# Side-chain replacements in a minibinder against an anti-sigma factor antagonist

Target, an anti-sigma factor antagonist from Glycomycetaceae: MGQDTLQPARRDGVRGTSGDGAPEPELGLGLSTVGDYAVISVTGEIDMYTAPQLREAVRQLSSEGRMRVAIDLTPTEFCDSTGLGVLIGARRRLSDAGGSLVVVCANPRIRKLLDLTGLDKVLDVREAVPGE

Starting binder, 74 residues: SRELARLTRRRARLARRFADRGPDPAEAPEMIEAFAEVFLKSIALGKARTPEEKRRYADEMREILDRAERRLAQ

Predicted starting complex, target first:
């Protein structure tokens, strides 16, 4: 019987590795406001090459006094353990400042990763931004 | 099973400690992957048919959680 080795590339967190070290994709970061929440909508793939862009966006919102942040992963195509680390770090940063983080995620693959890691019980994961 | 429930709660508590500490970016992926491995072994434990299999999976989960906890203490 053949060995089933399908889909290992997603475990490495870089979609471009199917092309052997293809250039790093950029994150699309959309900023908006819904109620009291500053919303970062994240398009693309969150991995070791793109995660710093998201981390910086959260840092910048915090430095501007926005303490209630939602990271909307609905248009996110991929998120690995490095991306989850950024979410956890953002949670800590906002909590330390007296604020809060909501992670909006309807993507079943990313929700499965959160369940697999137990981080769905740590992060405030919702299907929509509060106040919508 | 009572042991499965205990180990599952322990994973959740360690994940919260990890998140509250504010993970070191270099260590975060390995810690997160350890929690995922414990979860997969919890599924295997729940499906185990013999006391020996149950003990083996529980021991493996405990070892991973012990290692994760030692890292958090550093």
């Amino acid at each position: 019987m053949g060995q089933d080795t399908l889909q290992p590339a997603r475990r490495d967190g870089v979609r471009g590795t199917s092309g052997d070290g293809a250039p790093e994709p950029e994150l699309g970061l959309g900023l908006s406001t819904v109620g009291d929440y500053a919303v970062i909508s994240v398009t693309g793939e969150i991995d070791m090459y793109t995660a710093p862009q998201l981390r910086e966006a959260v840092r910048q919102l915090s430095s501007e006094g926005r303490m209630r942040v939602a990271i909307d992963l609905t248009p996110t195509e991929f998120c690995d353990s490095t991306g989850l680390g950024v979410l956890i770090g953002a949670r800590r940063r906002l909590s330390d400042a007296g604020g809060s983080l909501v992670v909006v995620c309807a993507n079943p693959r990313i929700r499965k990763l959160l369940d697999l890691t137990g981080l769905d019980k740590v992060l405030d994961v919702r299907e929509a931004v509060p106040g919508e | 099973s009572r042991e499965l429930a205990r180990l599952t709660r322990r994973r959740a508590r360690l994940a919260r400690r990890f998140a509250d500490r504010g993970p070191d970016p270099a260590e975060a992926p390995e810690m997160i992957e350890a929690f995922a491995e414990v979860f997969l072994k919890s599924i295997a434990l729940g499906k185990a048919r013999t006391p020996e299999e149950k003990r083996r999976y529980a021991d493996e989960m405990r070892e991973i959680l012990d290692r994760a906890e030692r890292r958090l203490a550093q």

The site is largely helical. The target's Leu84, Ile88, Leu116, Leu119 and Val122 offer a nonpolar surface, bordered by Ser81, Arg91, Arg92 and Asp115. The binder's first helix lies against Ile88, Arg91 and Val122, and its second runs from Ser81 to Leu116. All structures and binding outcomes here are computed predictions, not measurements.

## Trial 1: isoleucine 32 to phenylalanine, phenylalanine 39 to lysine

With Phe32 and Lys39, the binder ranks far better than the start and becomes the working design. Phe32 keeps the isoleucine's contacts and also reaches the target's Gly85 and Ile88. Lys39 rests on target Leu116, as the old ring does, and adds a salt bridge to Asp115. This trial alone cannot apportion the gain.

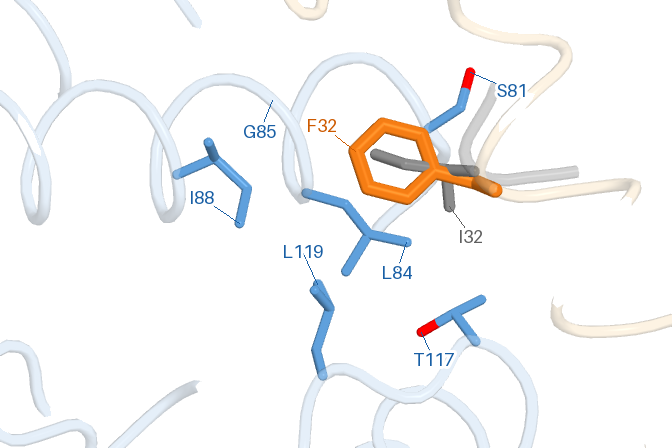
Isoleucine 32 to phenylalanine near target Leu84, Ile88 and Leu119, with the old side chain gray, the new orange and the target blue. Dashes in these pictures mark polar contacts in a single prediction; the text follows the consensus of the predictions, so the two can differ.

## Trial 2: alanine 19 to leucine, glycine 22 to tyrosine

Leu19 with Tyr22 is predicted to be strongly deleterious. In the working design, Ala19 sits against target Ile88 and Val122, and both it and the loop's Gly22 hydrogen-bond to Arg92 through their backbones. The variant cannot be placed reliably, so crowding and lost loop flexibility are only possibilities.

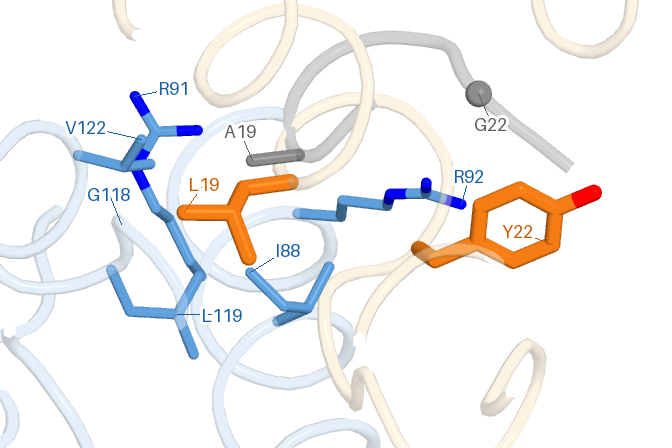
Alanine 19 to leucine and glycine 22 to tyrosine, overlaid on the earlier pose near target Ile88, Arg92 and Val122.

## Trial 3: alanine 19 to valine, lysine 39 to histidine

Predicted binding is weaker with Val19 and His39. Valine keeps the alanine's contacts and adds target Arg91. Histidine stays on target Leu116 but loses the Asp115 salt bridge, as suits a shorter, mostly uncharged side chain. Either replacement could be responsible.

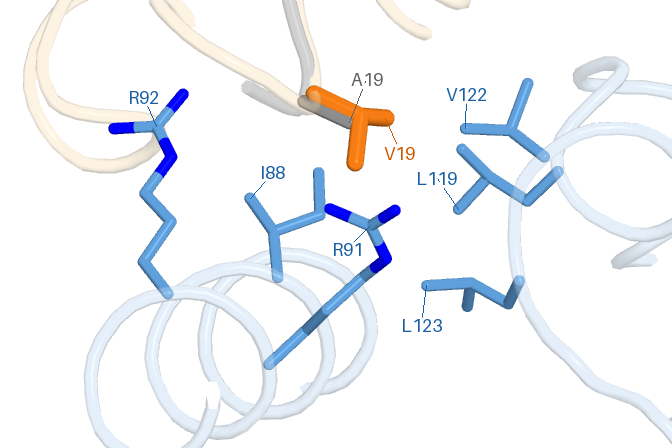
Alanine 19 to valine beside target Ile88, Arg91 and Val122.

## Trial 4: phenylalanine 32 to tryptophan

Trp32 ranks far worse. This second-helix position keeps target Ile88 and Leu119 but gives up Ser81, Leu84, Gly85 and Thr117. The double ring is probably too large to settle into the same space.

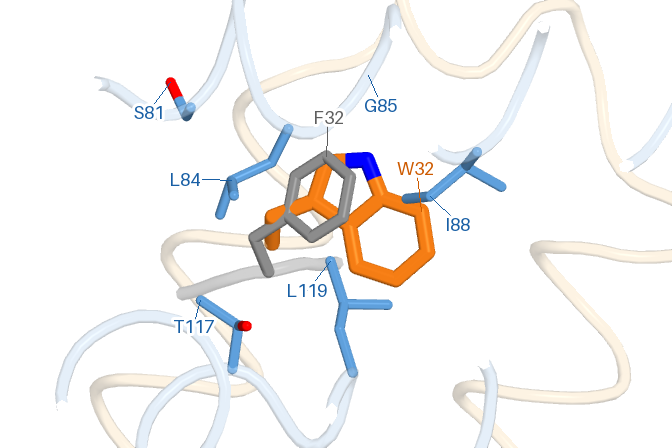
Phenylalanine 32 to tryptophan near target Leu84, Ile88 and Leu119.

## Trial 5: phenylalanine 18 to aspartate, alanine 36 to methionine

A binder carrying Asp18 and Met36 is much less likely to bind, by the model. Beforehand, the Phe18 backbone bonds to target Arg92, and Ala36 lies against target Leu116, close enough for their backbones to hydrogen-bond. Methionine may not fit there, but no dependable complex emerges and the two effects are not separated.

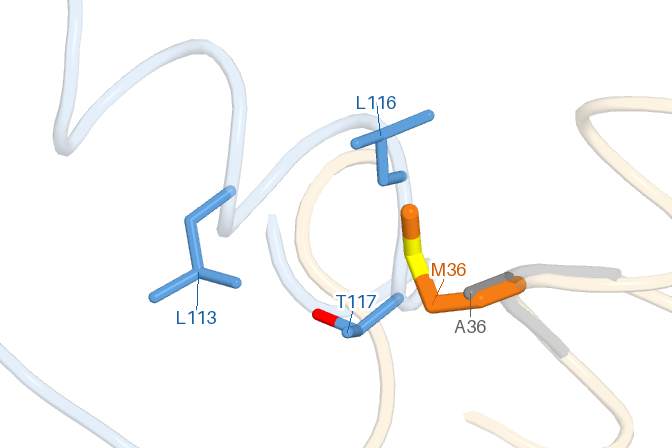
Alanine 36 to methionine, overlaid on the earlier pose near target Leu113, Leu116 and Thr117.

## Trial 6: arginine 11 to lysine

Lys11 makes predicted binding much weaker. From the first helix, Arg11 hydrogen-bonds to the target backbone at Asp115 and Leu116, whereas the variant's placement is uncertain. Since the charge is retained, arginine's reach and its forked hydrogen-bonding tip seem to matter.

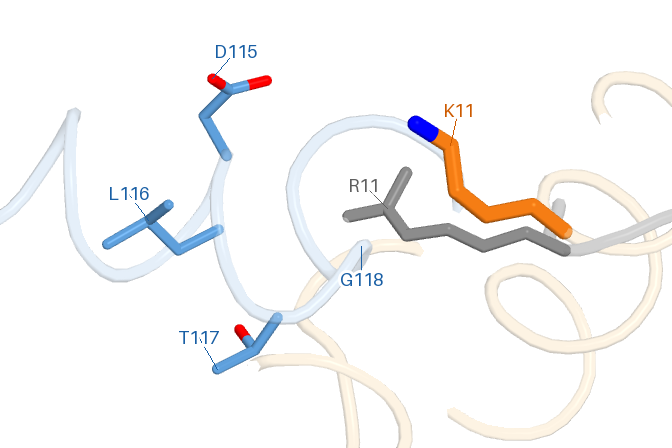
Arginine 11 to lysine, overlaid on the earlier pose near target Asp115 and Leu116.

## Trial 7: phenylalanine 32 to isoleucine

Restoring Ile32 ranks better and is carried forward. It gives up target Gly85 and Ile88 while holding Ser81, Leu84, Thr117 and Leu119, so touching more residues need not mean a better fit. Backbone bonds to target Arg92 also shift from binder Phe18 and Ala19 to Asp20 and Arg21. The working design now differs from the start only by Lys39, which therefore accounts for the first trial's gain.

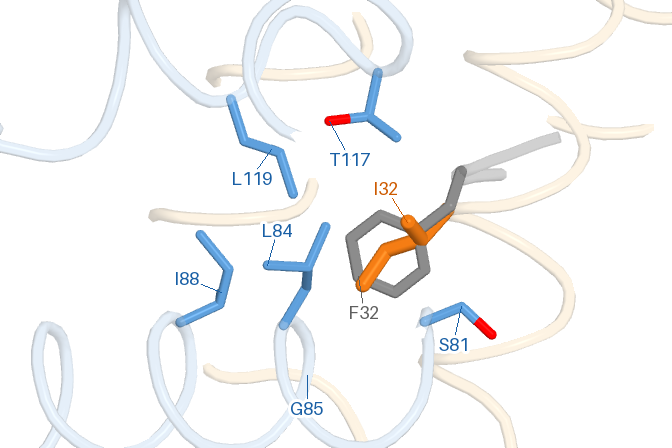
Phenylalanine 32 to isoleucine among target Ser81, Leu84, Thr117 and Leu119.

## Trial 8: phenylalanine 18 to aspartate

On its own, Asp18 is predicted to be strongly deleterious. Phe18 now lies against target Ile88, and the variant finds no reliable binding position. A charged carboxylate is presumably a poor partner for that nonpolar surface. This replacement could also explain trial 5, leaving the effect of Met36 unknown.

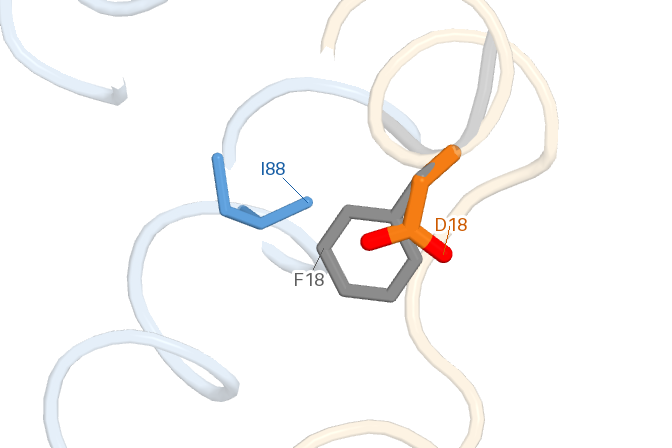
Phenylalanine 18 to aspartate, overlaid on the earlier pose beside target Ile88.

## Trial 9: proline 29 to threonine

The Thr29 variant ranks worse. Pro29, early in the second helix, presses against target Ser81 and Thr82, which threonine only grazes. The rigid ring may supply both a contact surface and a well-defined start to the helix.

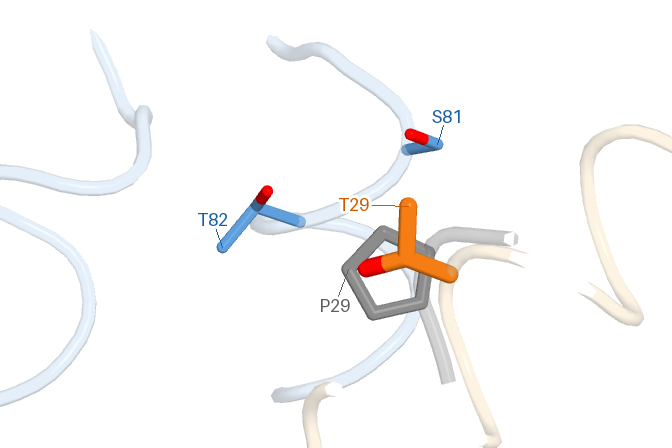
Proline 29 to threonine beside target Ser81 and Thr82.

## Trial 10: alanine 36 to aspartate

Predicted binding is far weaker with Asp36. Its contact moves from target Leu116 to Thr117, while binder Phe18 and Ala19 both leave target Ile88. A charge in this close, nonpolar spot appears to disturb the wider interface.

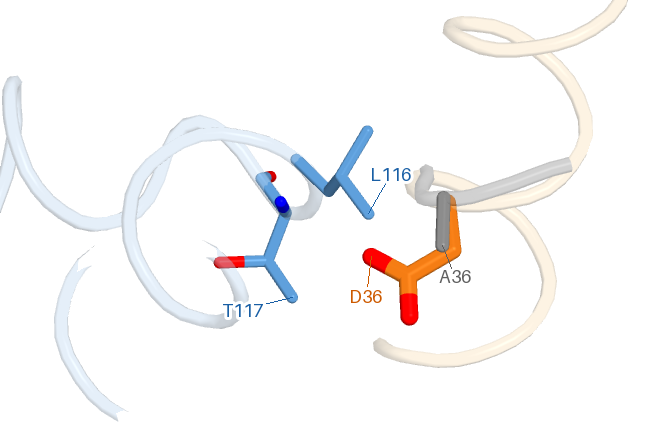
Alanine 36 to aspartate beside target Leu116 and Thr117.

## Trial 11: alanine 28 to leucine

Leu28 ranks much worse. Alanine only brushes target Gly85, whereas leucine meets both Gly85 and Ser81. However, binder Pro29 loses Ser81 and Ala19 loses Ile88, suggesting that the added bulk displaces existing packing.

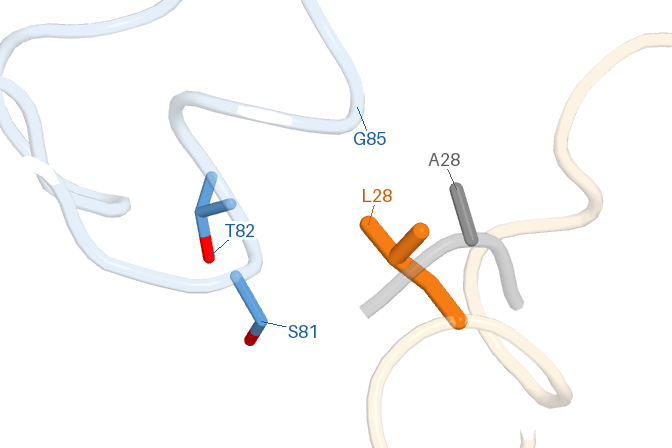
Alanine 28 to leucine near target Ser81, Thr82 and Gly85.

## Trial 12: aspartate 20 to asparagine, isoleucine 32 to valine

Together, Asn20 and Val32 are predicted to be neutral, and neither is kept. Asn20 trades the salt bridge with target Arg91 for a hydrogen bond and loses the backbone bond to Arg92. Val32 touches the same residues as isoleucine. Both seem tolerated, although opposing effects could cancel.

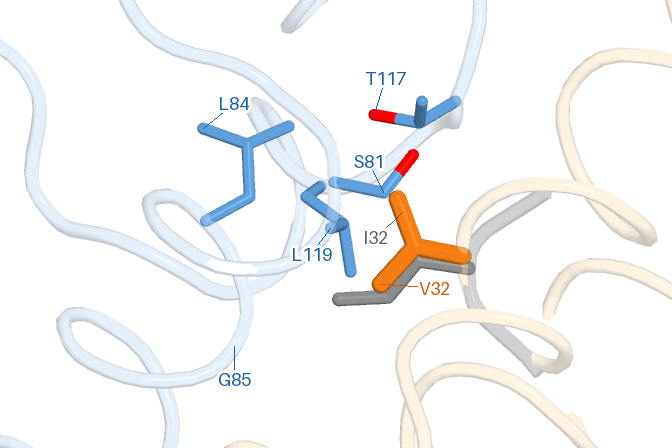
Isoleucine 32 to valine among target Leu84, Thr117 and Leu119.

## Trial 13: arginine 11 to asparagine, alanine 19 to valine

By the model, Asn11 and Val19 leave the design much less likely to bind. The short asparagine loses arginine's bond to the target's Leu116 backbone, and valine again adds contact with Arg91. Trial 6 makes position 11 a plausible cause, but valine may contribute.

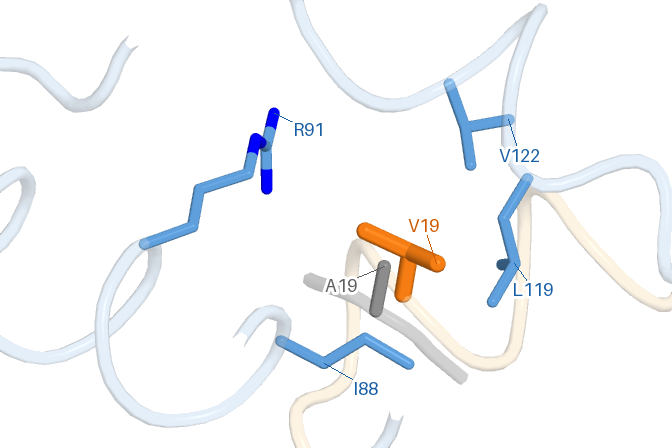
Alanine 19 to valine near target Ile88, Arg91 and Val122.

## Trial 14: arginine 49 to glutamate

Glu49 ranks about level and is not adopted. Neither side chain at this loop position has lasting contact with the target, which probably explains why reversing the charge matters little.

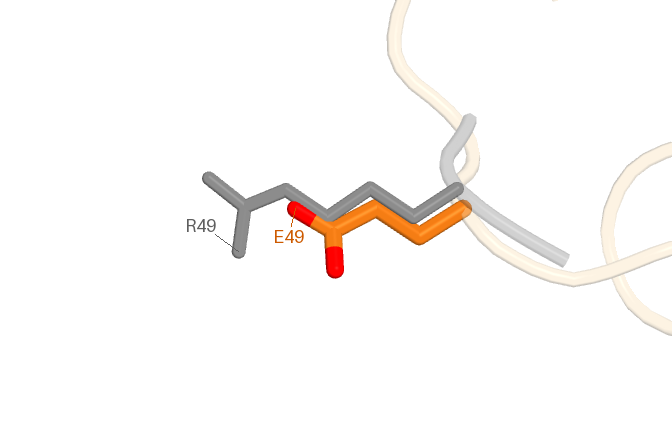
Arginine 49 to glutamate, with no target residue near enough to draw.

## Trial 15: alanine 15 to isoleucine

Ile15 is predicted to be beneficial and joins the working design. Alanine scarcely reaches target Val122, whereas isoleucine lies against both Val122 and Gly118, apparently filling spare room beside the first helix with nonpolar bulk. Binder Arg11 also gains a bond to the target's Thr117 backbone.

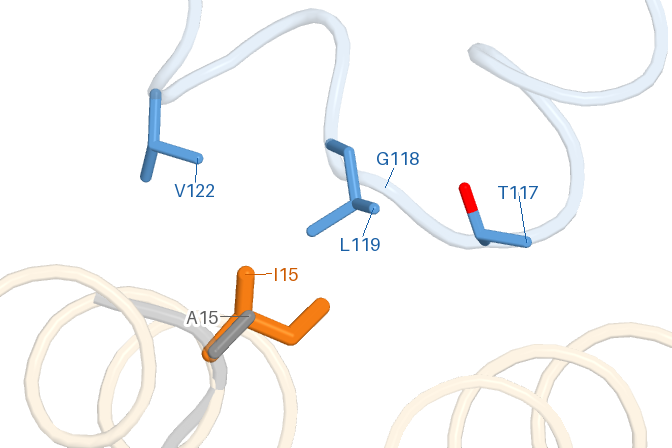
Alanine 15 to isoleucine beside target Gly118 and Val122.

## Trial 16: arginine 16 to glutamine, threonine 50 to serine

Predicted binding is essentially unchanged with Gln16 and Ser50, so the working design stands. Arg16 skims target Val122, and glutamine only skims Val122 and Arg91. Loop position 50 has no steady contact either way. Both positions look peripheral.

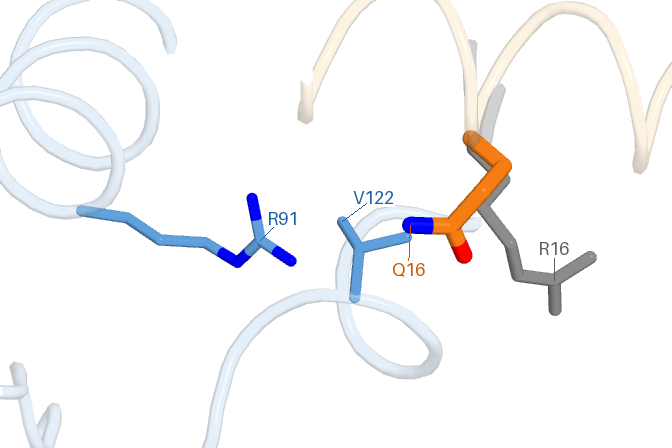
Arginine 16 to glutamine near target Arg91 and Val122.

## Trial 17: arginine 11 to isoleucine

With Ile11, the design ranks worse. A hydrocarbon side chain cannot reproduce arginine's hydrogen bonds to the target backbone at Leu116 and Thr117. New contacts from binder Phe35 and Lys39 apparently do not compensate.

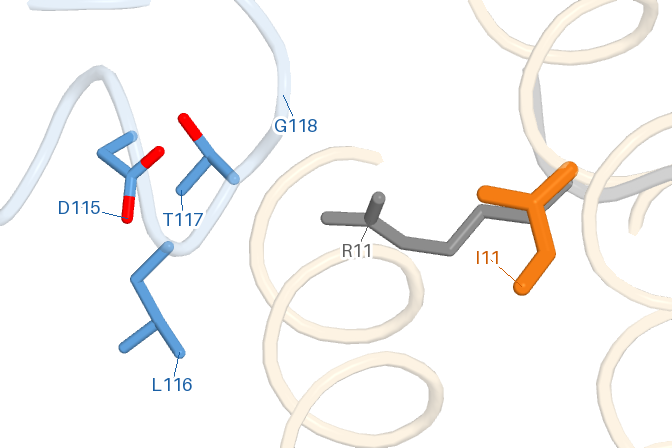
Arginine 11 to isoleucine near target Leu116 and Thr117.

## The final design and what the target wants

The best design comes from trial 15. It carries Ile15 and Lys39, ranks far better than the start and has a confidently predicted interface.

Final binder: SRELARLTRRRARLIRRFADRGPDPAEAPEMIEAFAEVKLKSIALGKARTPEEKRRYADEMREILDRAERRLAQ

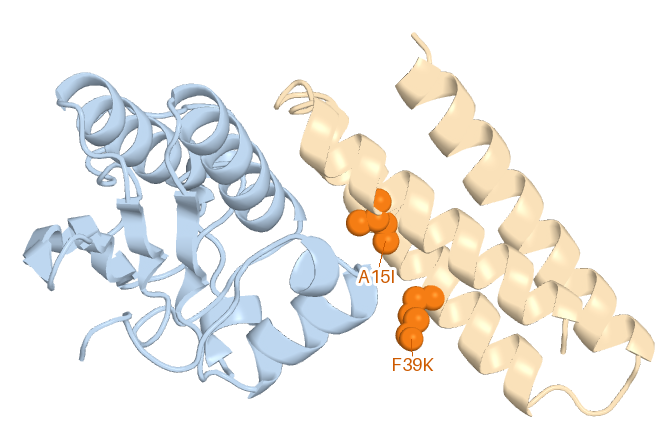
The final complex, with the target pale blue, the binder pale orange and the replaced side chains, Ile15 and Lys39, as orange spheres.

On the binder's first helix, the predictions favor arginine at 11 to bond with the target backbone around Leu116, isoleucine at 15 against Gly118 and Val122, and phenylalanine at 18 on Ile88. Alanine is the safest choice at 19, though larger residues appear only in paired replacements. Position 20 seems to accept either aspartate or asparagine opposite target Arg91.

On the second helix, they favor alanine at 28 and 36, proline at 29 against target Ser81 and Thr82, and a compact, branched hydrophobic residue at 32, where isoleucine outranks phenylalanine and tryptophan fares far worse. Lysine is preferred to phenylalanine at 39. It rests on target Leu116, and its charge may suit nearby Asp115, although the salt bridge is absent from the final model.

The predictions argue against replacing Arg11, placing aspartate at 18 or 36, and adding bulk at 28 or 32. Extra size appears to help where there is room to fill, as at 15, and to hurt where it displaces existing contacts.